An arginine on one of the target's helices, a turn along from a tryptophan and a histidine, lay at the heart of the site. The target was a DUF2555 domain-containing protein from Oscillatoriales, and the binder was an antibody Fv.

Target sequence: MGATTISTRDITSMTEADIEKLAIRLELDDYTDPFEGLNDWHLLRAIAFRRPELVEPYIYLLDLQPYDEG

Starting design: VH: QVKLQQSGAEFVKAGASVKLSCKTSGYTFTTSLDHWVKQSPGQGLEWIGEIFKRLKVTNYNQKFKGKATLTVDKSSSTAYMHLNSLTSEDSAVYYCTSEDYRGDSWGQGTTVTVSS VL: DIELTQSPLSLPVSLGDQASISCTSSQSSLSGYDVDFVHWYLQKPGQSPKLLIYTIDILVSGVPDRFSGSGSGTDFTLKISRVEAADLGIYFCSQLYNLIHTFGGGTKLEIK

A model of the two together, with the target as the first chain:
Amino acid sequence: MGATTISTRDITSMTEADIEKLAIRLELDDYTDPFEGLNDWHLLRAIAFRRPELVEPYIYLLDLQPYDEG
Amino acid sequence: QVKLQQSGAEFVKAGASVKLSCKTSGYTFTTSLDHWVKQSPGQGLEWIGEIFKRLKVTNYNQKFKGKATLTVDKSSSTAYMHLNSLTSEDSAVYYCTSEDYRGDSWGQGTTVTVSS
Amino acid sequence: DIELTQSPLSLPVSLGDQASISCTSSQSSLSGYDVDFVHWYLQKPGQSPKLLIYTIDILVSGVPDRFSGSGSGTDFTLKISRVEAADLGIYFCSQLYNLIHTFGGGTKLEIK
């Protein structure tokens, strides 16, 4: 099955809990398929543009930080 | 703002290879998503691929698999695109671009001219 | 593969005119999902492209409110309510679908 596509309706109905789950998944970087991580990044970015107040705690996942220190 | 500085113009013969560079300047290397885009004379934009530096994922347009290879050197804050087996169809301006939560930044473009 | 068709290819205007640019996706059975990742870029003469509108209708910070985006299904539109000299250049739409980025062919906004 291909990557999940996100609609405008889905983004506007997402709760703080939904966004927290997305951010935690992206933070842990525990993807079996790394393209799912790329999907999550695009989704979080789309939410940031449309509903920035909900993404405020998680902008470090989309923002400037040192490349992979670890 | 992230500033992207691309390497200079390339004038090469068909069959050769080139390695284009895109250096981030102004502050520390970002973990944003980087893309490479081709703009051919008289044609629109073609997406070549992207590199998600944080997860070390590279995603290619199928058309450019085998033609383009995207890499990153974090110590020099530089992204690279290697183009092999050049033909006249590869003559174009190539852009690197970076996106984050604020929008996008584009390099100035690198012109590649391939002679027969 | 998705194709994005822009029309018109060239749009001559006088300063102060309204302008409207169309972008049509080849995926006629698209879910609402594909509609949401449609963007607009402007490439001014001698410059690199720059994102104007993200996900149909969200203006990027700093973009004047005389720009607007709309659309659904396969048909998307960028409008400029009153064209200024700074708006001249080539407009591209794009779509992200299944992690593939596709660009439209471009529309040149130019003075009559």

Every structure and effect came from computational modelling, and none was measured. Binder residues are marked HC (heavy chain) or LC (light chain) and numbered sequentially along each chain; unmarked residues belong to the target. Each variant was built on the best design so far and compared with it.

## Variant 1: HC 52, 101 and 103

With HC F52→Y + HC Y101→L + HC G103→D engineered in, the target was predicted to find the binder an essentially unchanged partner. In CDR-H2, the tyrosine kept L38 and W41 and also reached L26 and G37. In CDR-H3, the leucine still lay against I59, L62 and D63 but lost a backbone hydrogen bond to L62. HC D103 held R45 through its backbone, as glycine had. The starting design was kept.

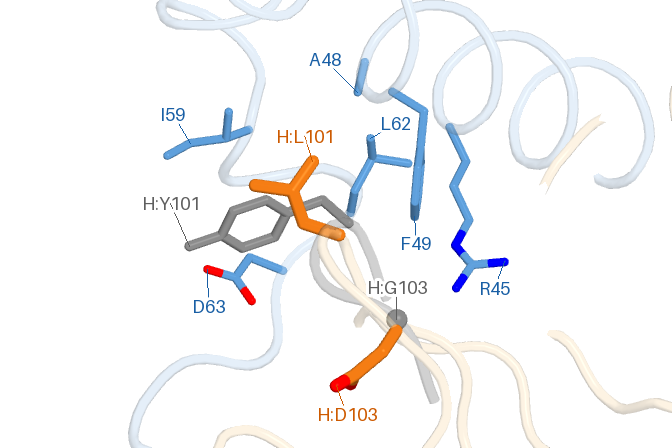
HC Y101→L and HC G103→D near R45, I59, L62 and D63, with old side chains gray, new ones orange and target residues blue. Throughout, dashed lines are the polar contacts of just the one model drawn; only those that persist from model to model count as bonds in the text.

## Variant 2: HC 53 and 57

HC K53→N + HC V57→Y made predicted binding no different. Within CDR-H2, the asparagine gave up lysine's packing and backbone hydrogen bond with Y67, while the tyrosine added L38 to valine's contacts with P34 and F35. Loss and gain may have cancelled, and neither swap was retained.

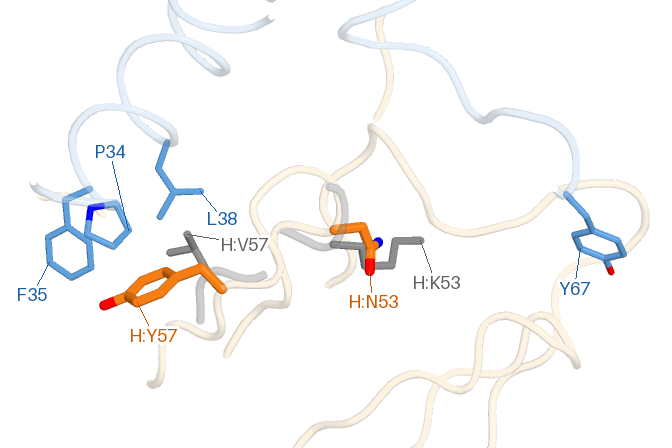
HC V57→Y and HC K53→N with P34, F35, L38 and Y67.

## Variant 3: LC 54, 98 and 99

Where LC Y54→F + LC N98→E + LC L99→W was made, modelled affinity was preserved. Framework position LC 54 met R45, A46 and F49 with or without its hydroxyl, and LC 98 had no stable contact in either form. The CDR-L3 tryptophan covered F35, L38 and N39 as leucine had, adding hydrogen bonds to N39 and the F35 backbone without net benefit. The set was dropped.

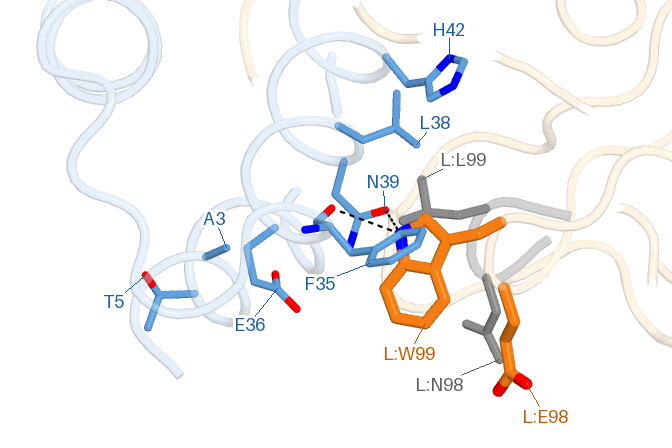
LC L99→W and LC N98→E near F35, L38 and N39.

## Variant 4: LC 37, 56 and 99

Given LC F37→I + LC I56→V + LC L99→A, the target was expected to find the binder a looser partner. The CDR-L1 phenylalanine had rested against H42 and A46, whereas isoleucine only grazed A46. Alanine lost leucine's hold on F35 and L38 and merely brushed N39, and LC 56 remained marginal. Shrinking both packing side chains probably left nonpolar surface uncovered, though their shares could not be separated. The starting design stood.

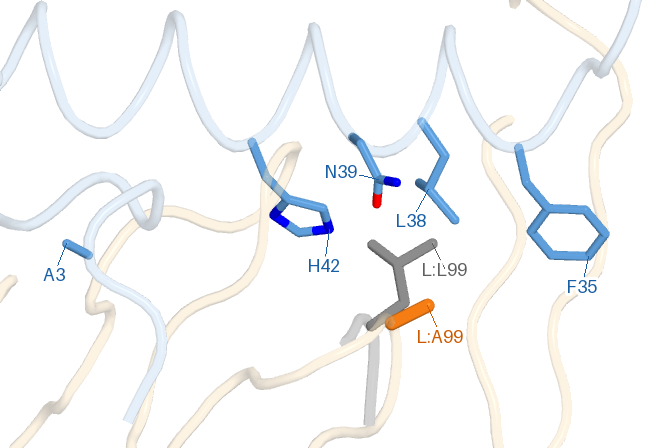
LC L99→A beside F35, L38 and N39.

## Variant 5: HC 101 and LC 54

HC Y101→N + LC Y54→L left computed binding about the same. The asparagine stayed against I59 and L62 but lost D63 and the backbone bond to L62. The leucine kept F49 while releasing R45 and A46. New contacts from HC Y27 to Q65 and P66 may have compensated for the smaller side chains. Neither swap was adopted.

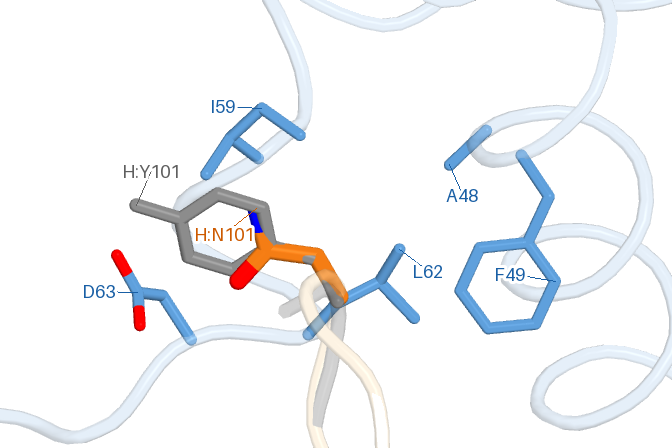
HC Y101→N near I59, L62 and D63.

## Variant 6: HC 101 and LC 36

With HC Y101→W + LC D36→T, predicted affinity held steady. Tryptophan touched I59, L62 and D63 just as tyrosine had, but without the backbone bond to L62. The CDR-L1 threonine lost aspartate's hydrogen bonds and packing with T8, which suggested that this link to the target's N-terminal loop was dispensable. The pair was set aside.

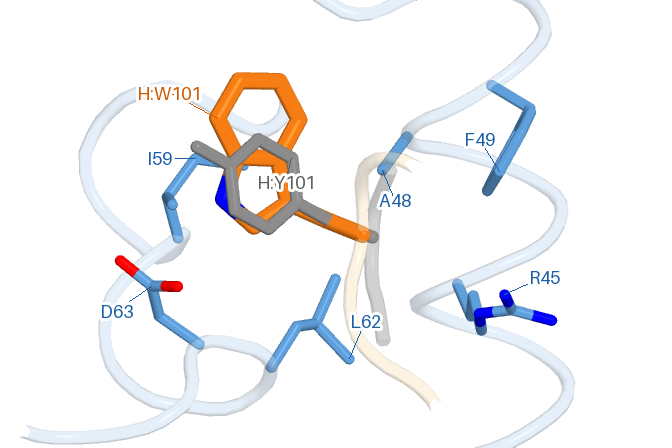
HC Y101→W among I59, L62 and D63.

## Variant 7: HC 50, HC 54 and LC 32

If HC E50→I + HC R54→Y + LC G32→R was built in, the modelled target found an equivalent partner. Isoleucine took over glutamate's contact with L38. Tyrosine kept arginine's hydrogen bond to the E27 backbone but lost the one to L26. In CDR-L1, where glycine had skimmed S7, arginine formed a salt bridge with E36, but the set brought no overall gain and was not kept.

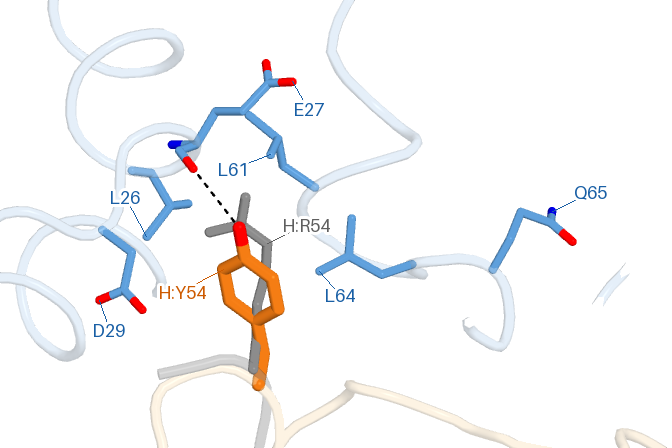
HC R54→Y near L26, E27 and D29.

## Variant 8: LC 33 and 96

LC Y33→H + LC L96→G made no real difference to predicted binding. Histidine lost tyrosine's packing with T5 and I6, and glycine lost leucine's contact with H42. Meanwhile HC E50 gained a hydrogen bond to H42, and CDR-H1 picked up contacts with L64 and Q65, possibly offsetting the losses. The starting design remained in place.

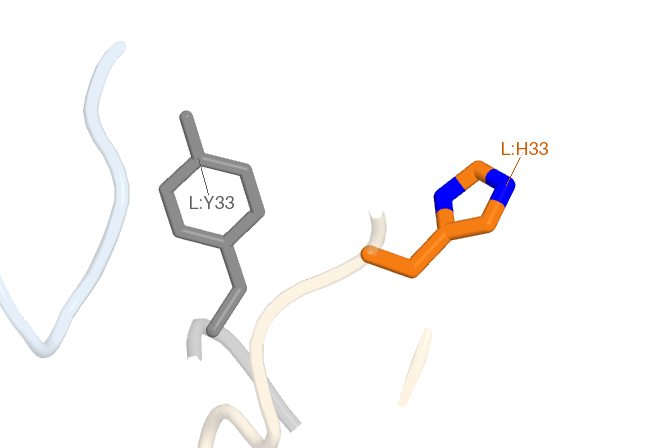
LC Y33→H, with the old binder laid onto the new pose and no target residue near enough to draw.

## Variant 9: HC 99 and LC 99

Where HC E99→D + LC L99→F was made, predicted affinity climbed. The shorter acid in CDR-H3 kept the salt bridge and packing with R45 but let go of W41, which gained a hydrogen bond from the HC T31 backbone. Phenylalanine met F35, L38 and N39, as leucine had. Its ring may have filled that largely nonpolar patch better, or aspartate may have seated R45 more neatly, but neither swap was tested alone. Both were carried forward in the new best design so far.

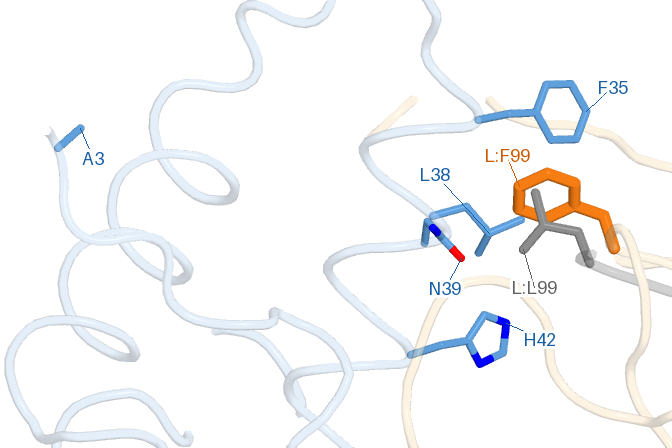
LC L99→F beside F35, L38 and N39.

## Variant 10: HC 26, 29 and 104

With HC G26→V + HC F29→T + HC D104→G introduced, the target was expected to find much the same partner. The original residues had only brushed Y67, L64 and R45, respectively, and their replacements made no lasting contact. There was apparently little to lose at these edges of CDR-H1 and CDR-H3. Variant 9 stayed the best design so far.

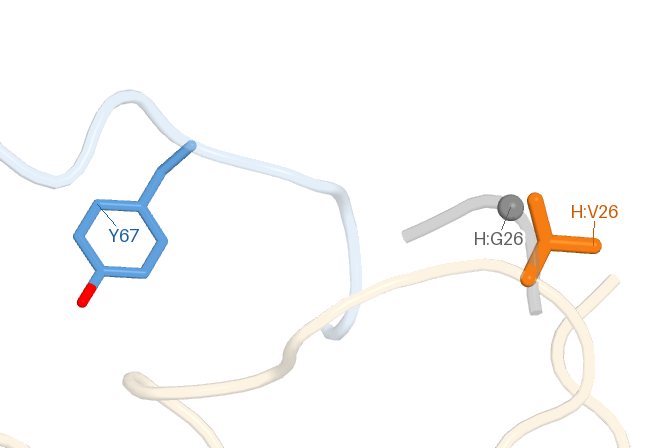
HC G26→V near Y67.

## Variant 11: HC 54, 98 and 102

HC R54→T + HC S98→A + HC R102→K left modelled binding essentially unchanged. Threonine lost the long arginine's hydrogen bonds to the L26 and E27 backbones and only grazed D29, so those bonds seemed to be inessential. HC 98 remained in faint contact with L64, and HC 102 with F49. The swaps were discarded.

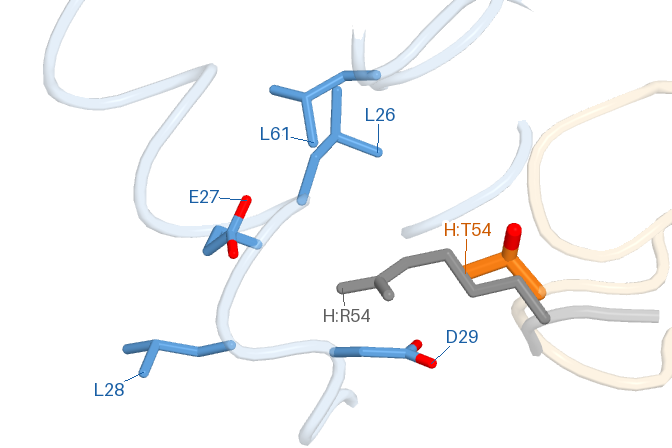
HC R54→T near L26, E27 and D29.

## Variant 12: HC 50, 55 and 101

Where HC E50→L + HC L55→K + HC Y101→L was made, computed affinity fell sharply. HC L50 pressed against L38, which glutamate now only skimmed. Lysine gained a salt bridge and hydrogen bond with D29 and touched P34, but abandoned leucine's packing with Y31 and G37. HC L101 kept I59 and lost L62 and D63.

Putting a charge into a packing position was a plausible cause, since leucine at HC 101 and isoleucine at HC 50 had been tolerated in other company. No swap was isolated, however, and none was kept.

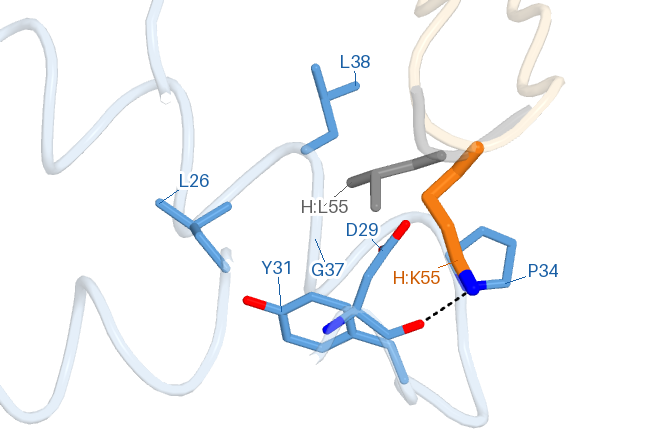
HC L55→K among D29, Y31, P34 and G37.

## Variant 13: HC 29, LC 34 and LC 58

Given HC F29→I + LC D34→N + LC I58→V, the predicted target found a comparable partner. Isoleucine lost a glancing contact with L64. Asparagine removed a negative charge from beside D10 and lightly touched T8 and R9. In CDR-L2, valine met F49 and R50 as isoleucine had. Relieving the repulsion brought no visible net reward, and the set was dropped.

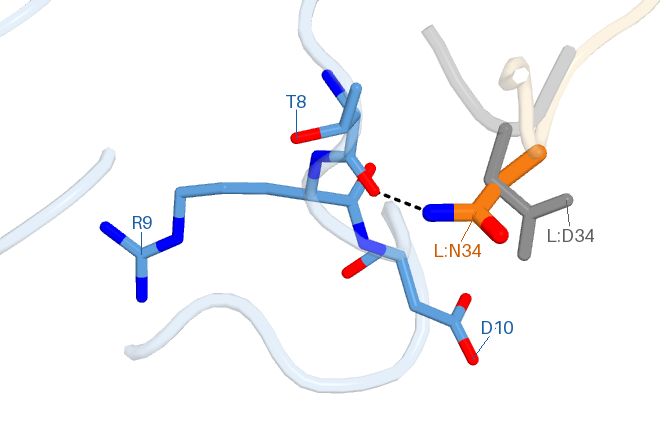
LC D34→N near T8, R9 and D10.

## Variant 14: HC 28, HC 104 and LC 96

HC T28→H + HC D104→T + LC L96→G made predicted binding weaker. HC 28 had no stable contact before or after, and HC T104 gained a hydrogen bond to R45, which aspartate had only brushed. Glycine again gave up H42, this time grazing T4. That swap had been tolerated in variant 8, as had loss of the HC 104 acid in variant 10, so the contacts did not clearly explain the decline. Variant 9 was retained.

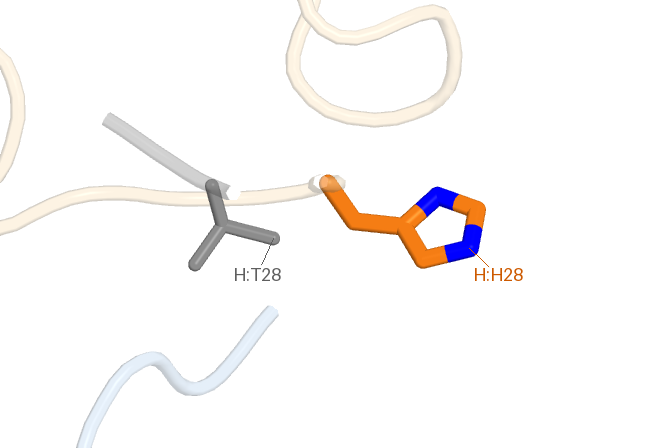
HC T28→H, with the old binder laid onto the new pose and no target residue close enough to show.

## Variant 15: HC 31 and 55

With HC T31→S + HC L55→F, modelled affinity was maintained. The CDR-H1 serine kept threonine's links to W41, Y60 and L61, added L62, and now bonded to the D63 backbone through its own backbone. Phenylalanine preserved the packing with D29, Y31 and G37 and extended it to L26. Both appeared to fit, but neither was adopted here.

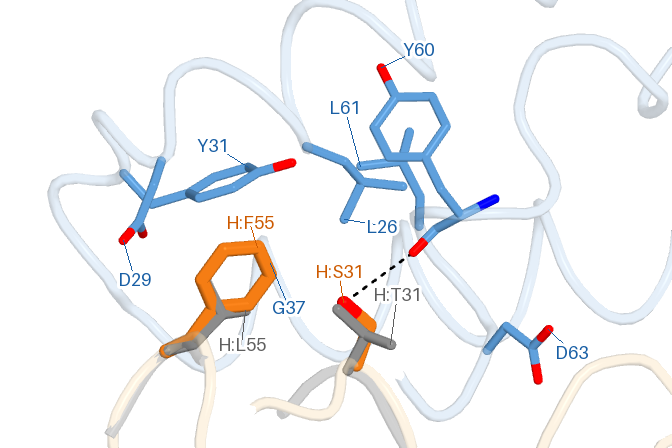
HC T31→S and HC L55→F with L26, D29, Y31, Y60, L61 and D63.

## Variant 16: HC 55, HC 99 and LC 99

If HC L55→M + HC D99→G + LC F99→M was engineered in, the target was predicted to find a looser partner. HC M55 kept leucine's contacts and added L26, much as phenylalanine had. Glycine erased the salt bridge with R45, and LC M99 held L38 but lost F35 and N39. These losses, at the positions changed in variant 9, were the likelier causes. The set was rejected.

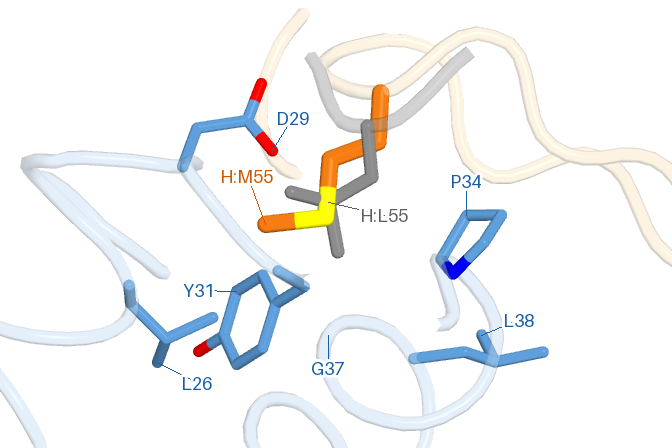
HC L55→M near L26, D29, Y31 and G37.

## Variant 17: HC 31, 100 and 103

HC T31→S + HC D100→R + HC G103→D made predicted binding stronger. Aspartate at HC 100 had sat close to the like-charged D63, whereas arginine packed against it and formed a salt bridge. HC 100 and HC 103 both kept their backbone bonds to R45. Serine added L62 but lost the hydrogen bond to D63, and nearby HC R102 gained one to the A48 backbone.

Turning repulsion into attraction was the likeliest explanation, as the other swaps had each appeared in neutral variants, though the arginine was never tried alone. All three were carried forward in the new best design so far.

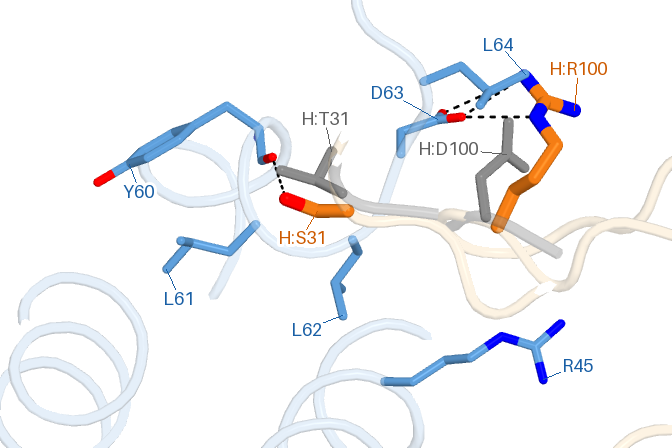
HC T31→S and HC D100→R with R45, Y60, L61, L62 and D63.

## Variant 18: HC 31, HC 50 and LC 37

Where HC S31→Y + HC E50→Y + LC F37→V was made, expected affinity dropped steeply. HC Y31 kept W41 and L61 but lost L62 and the hydrogen bond to Y60. HC Y50 leaned on L38, which HC L33 no longer contacted. Valine lost all of phenylalanine's packing with I6, T8, H42 and A46. Crowding by the tyrosines and a gap left by valine could each have contributed, and none of the swaps was kept.

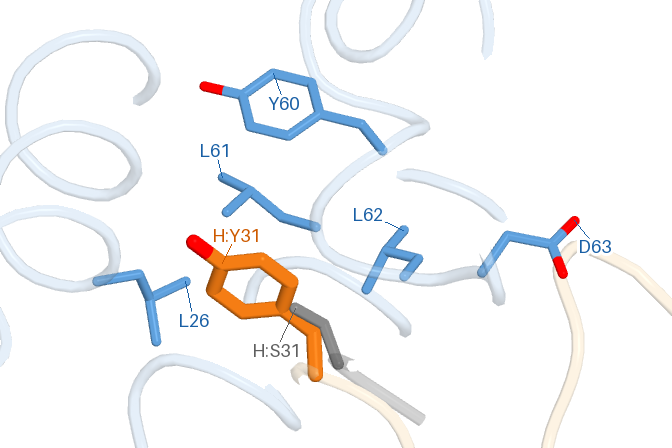
HC S31→Y near Y60, L61, L62 and D63.

## The final design

Variant 17 was the best overall, with a confidently modelled interface and stronger predicted binding than the start. It carried HC T31→S + HC E99→D + HC D100→R + HC G103→D + LC L99→F.

Final design: VH: QVKLQQSGAEFVKAGASVKLSCKTSGYTFTSSLDHWVKQSPGQGLEWIGEIFKRLKVTNYNQKFKGKATLTVDKSSSTAYMHLNSLTSEDSAVYYCTSDRYRDDSWGQGTTVTVSS VL: DIELTQSPLSLPVSLGDQASISCTSSQSSLSGYDVDFVHWYLQKPGQSPKLLIYTIDILVSGVPDRFSGSGSGTDFTLKISRVEAADLGIYFCSQLYNFIHTFGGGTKLEIK

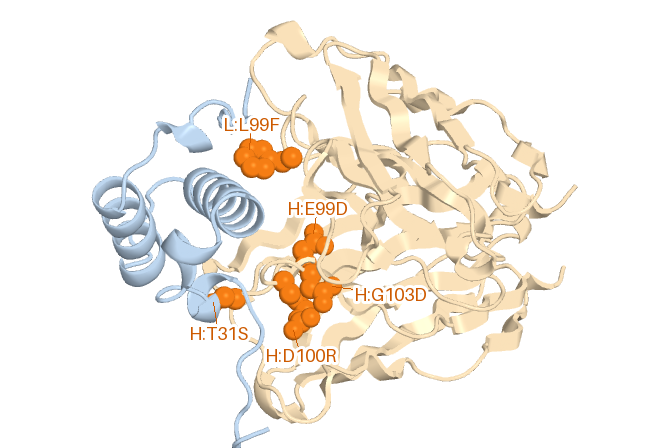
The final complex, with the target pale blue, the binder pale orange and side chains that differ from the start as orange spheres.

## What the target wanted

The predictions favored matched charges in CDR-H3: a short acid at HC 99 for R45 and an arginine at HC 100 for D63, with backbone hydrogen bonds also holding R45. LC D57 paired with R50 throughout the comparison of start and finish, but was never varied.

Around these charges they favored broad packing. Phenylalanine at LC 99 covered F35, L38 and N39, and phenylalanine at LC 37 spanned I6, T8, H42 and A46. HC 55 appeared to suit a hydrophobic side chain against Y31 and G37, and HC 31 a small one beside Y60 and L61. HC L33 and HC F52 covered L38 and W41, while HC 101 accepted varied side chains near I59 and L62.

The changes to avoid, all inferred from combined swaps, were shrinking LC 37, putting alanine or methionine at LC 99, removing the HC 99 acid, charging HC 55, and placing tyrosines at HC 31 and HC 50. Extra polar contacts at the rim brought no net predicted gain and did not make up for lost packing.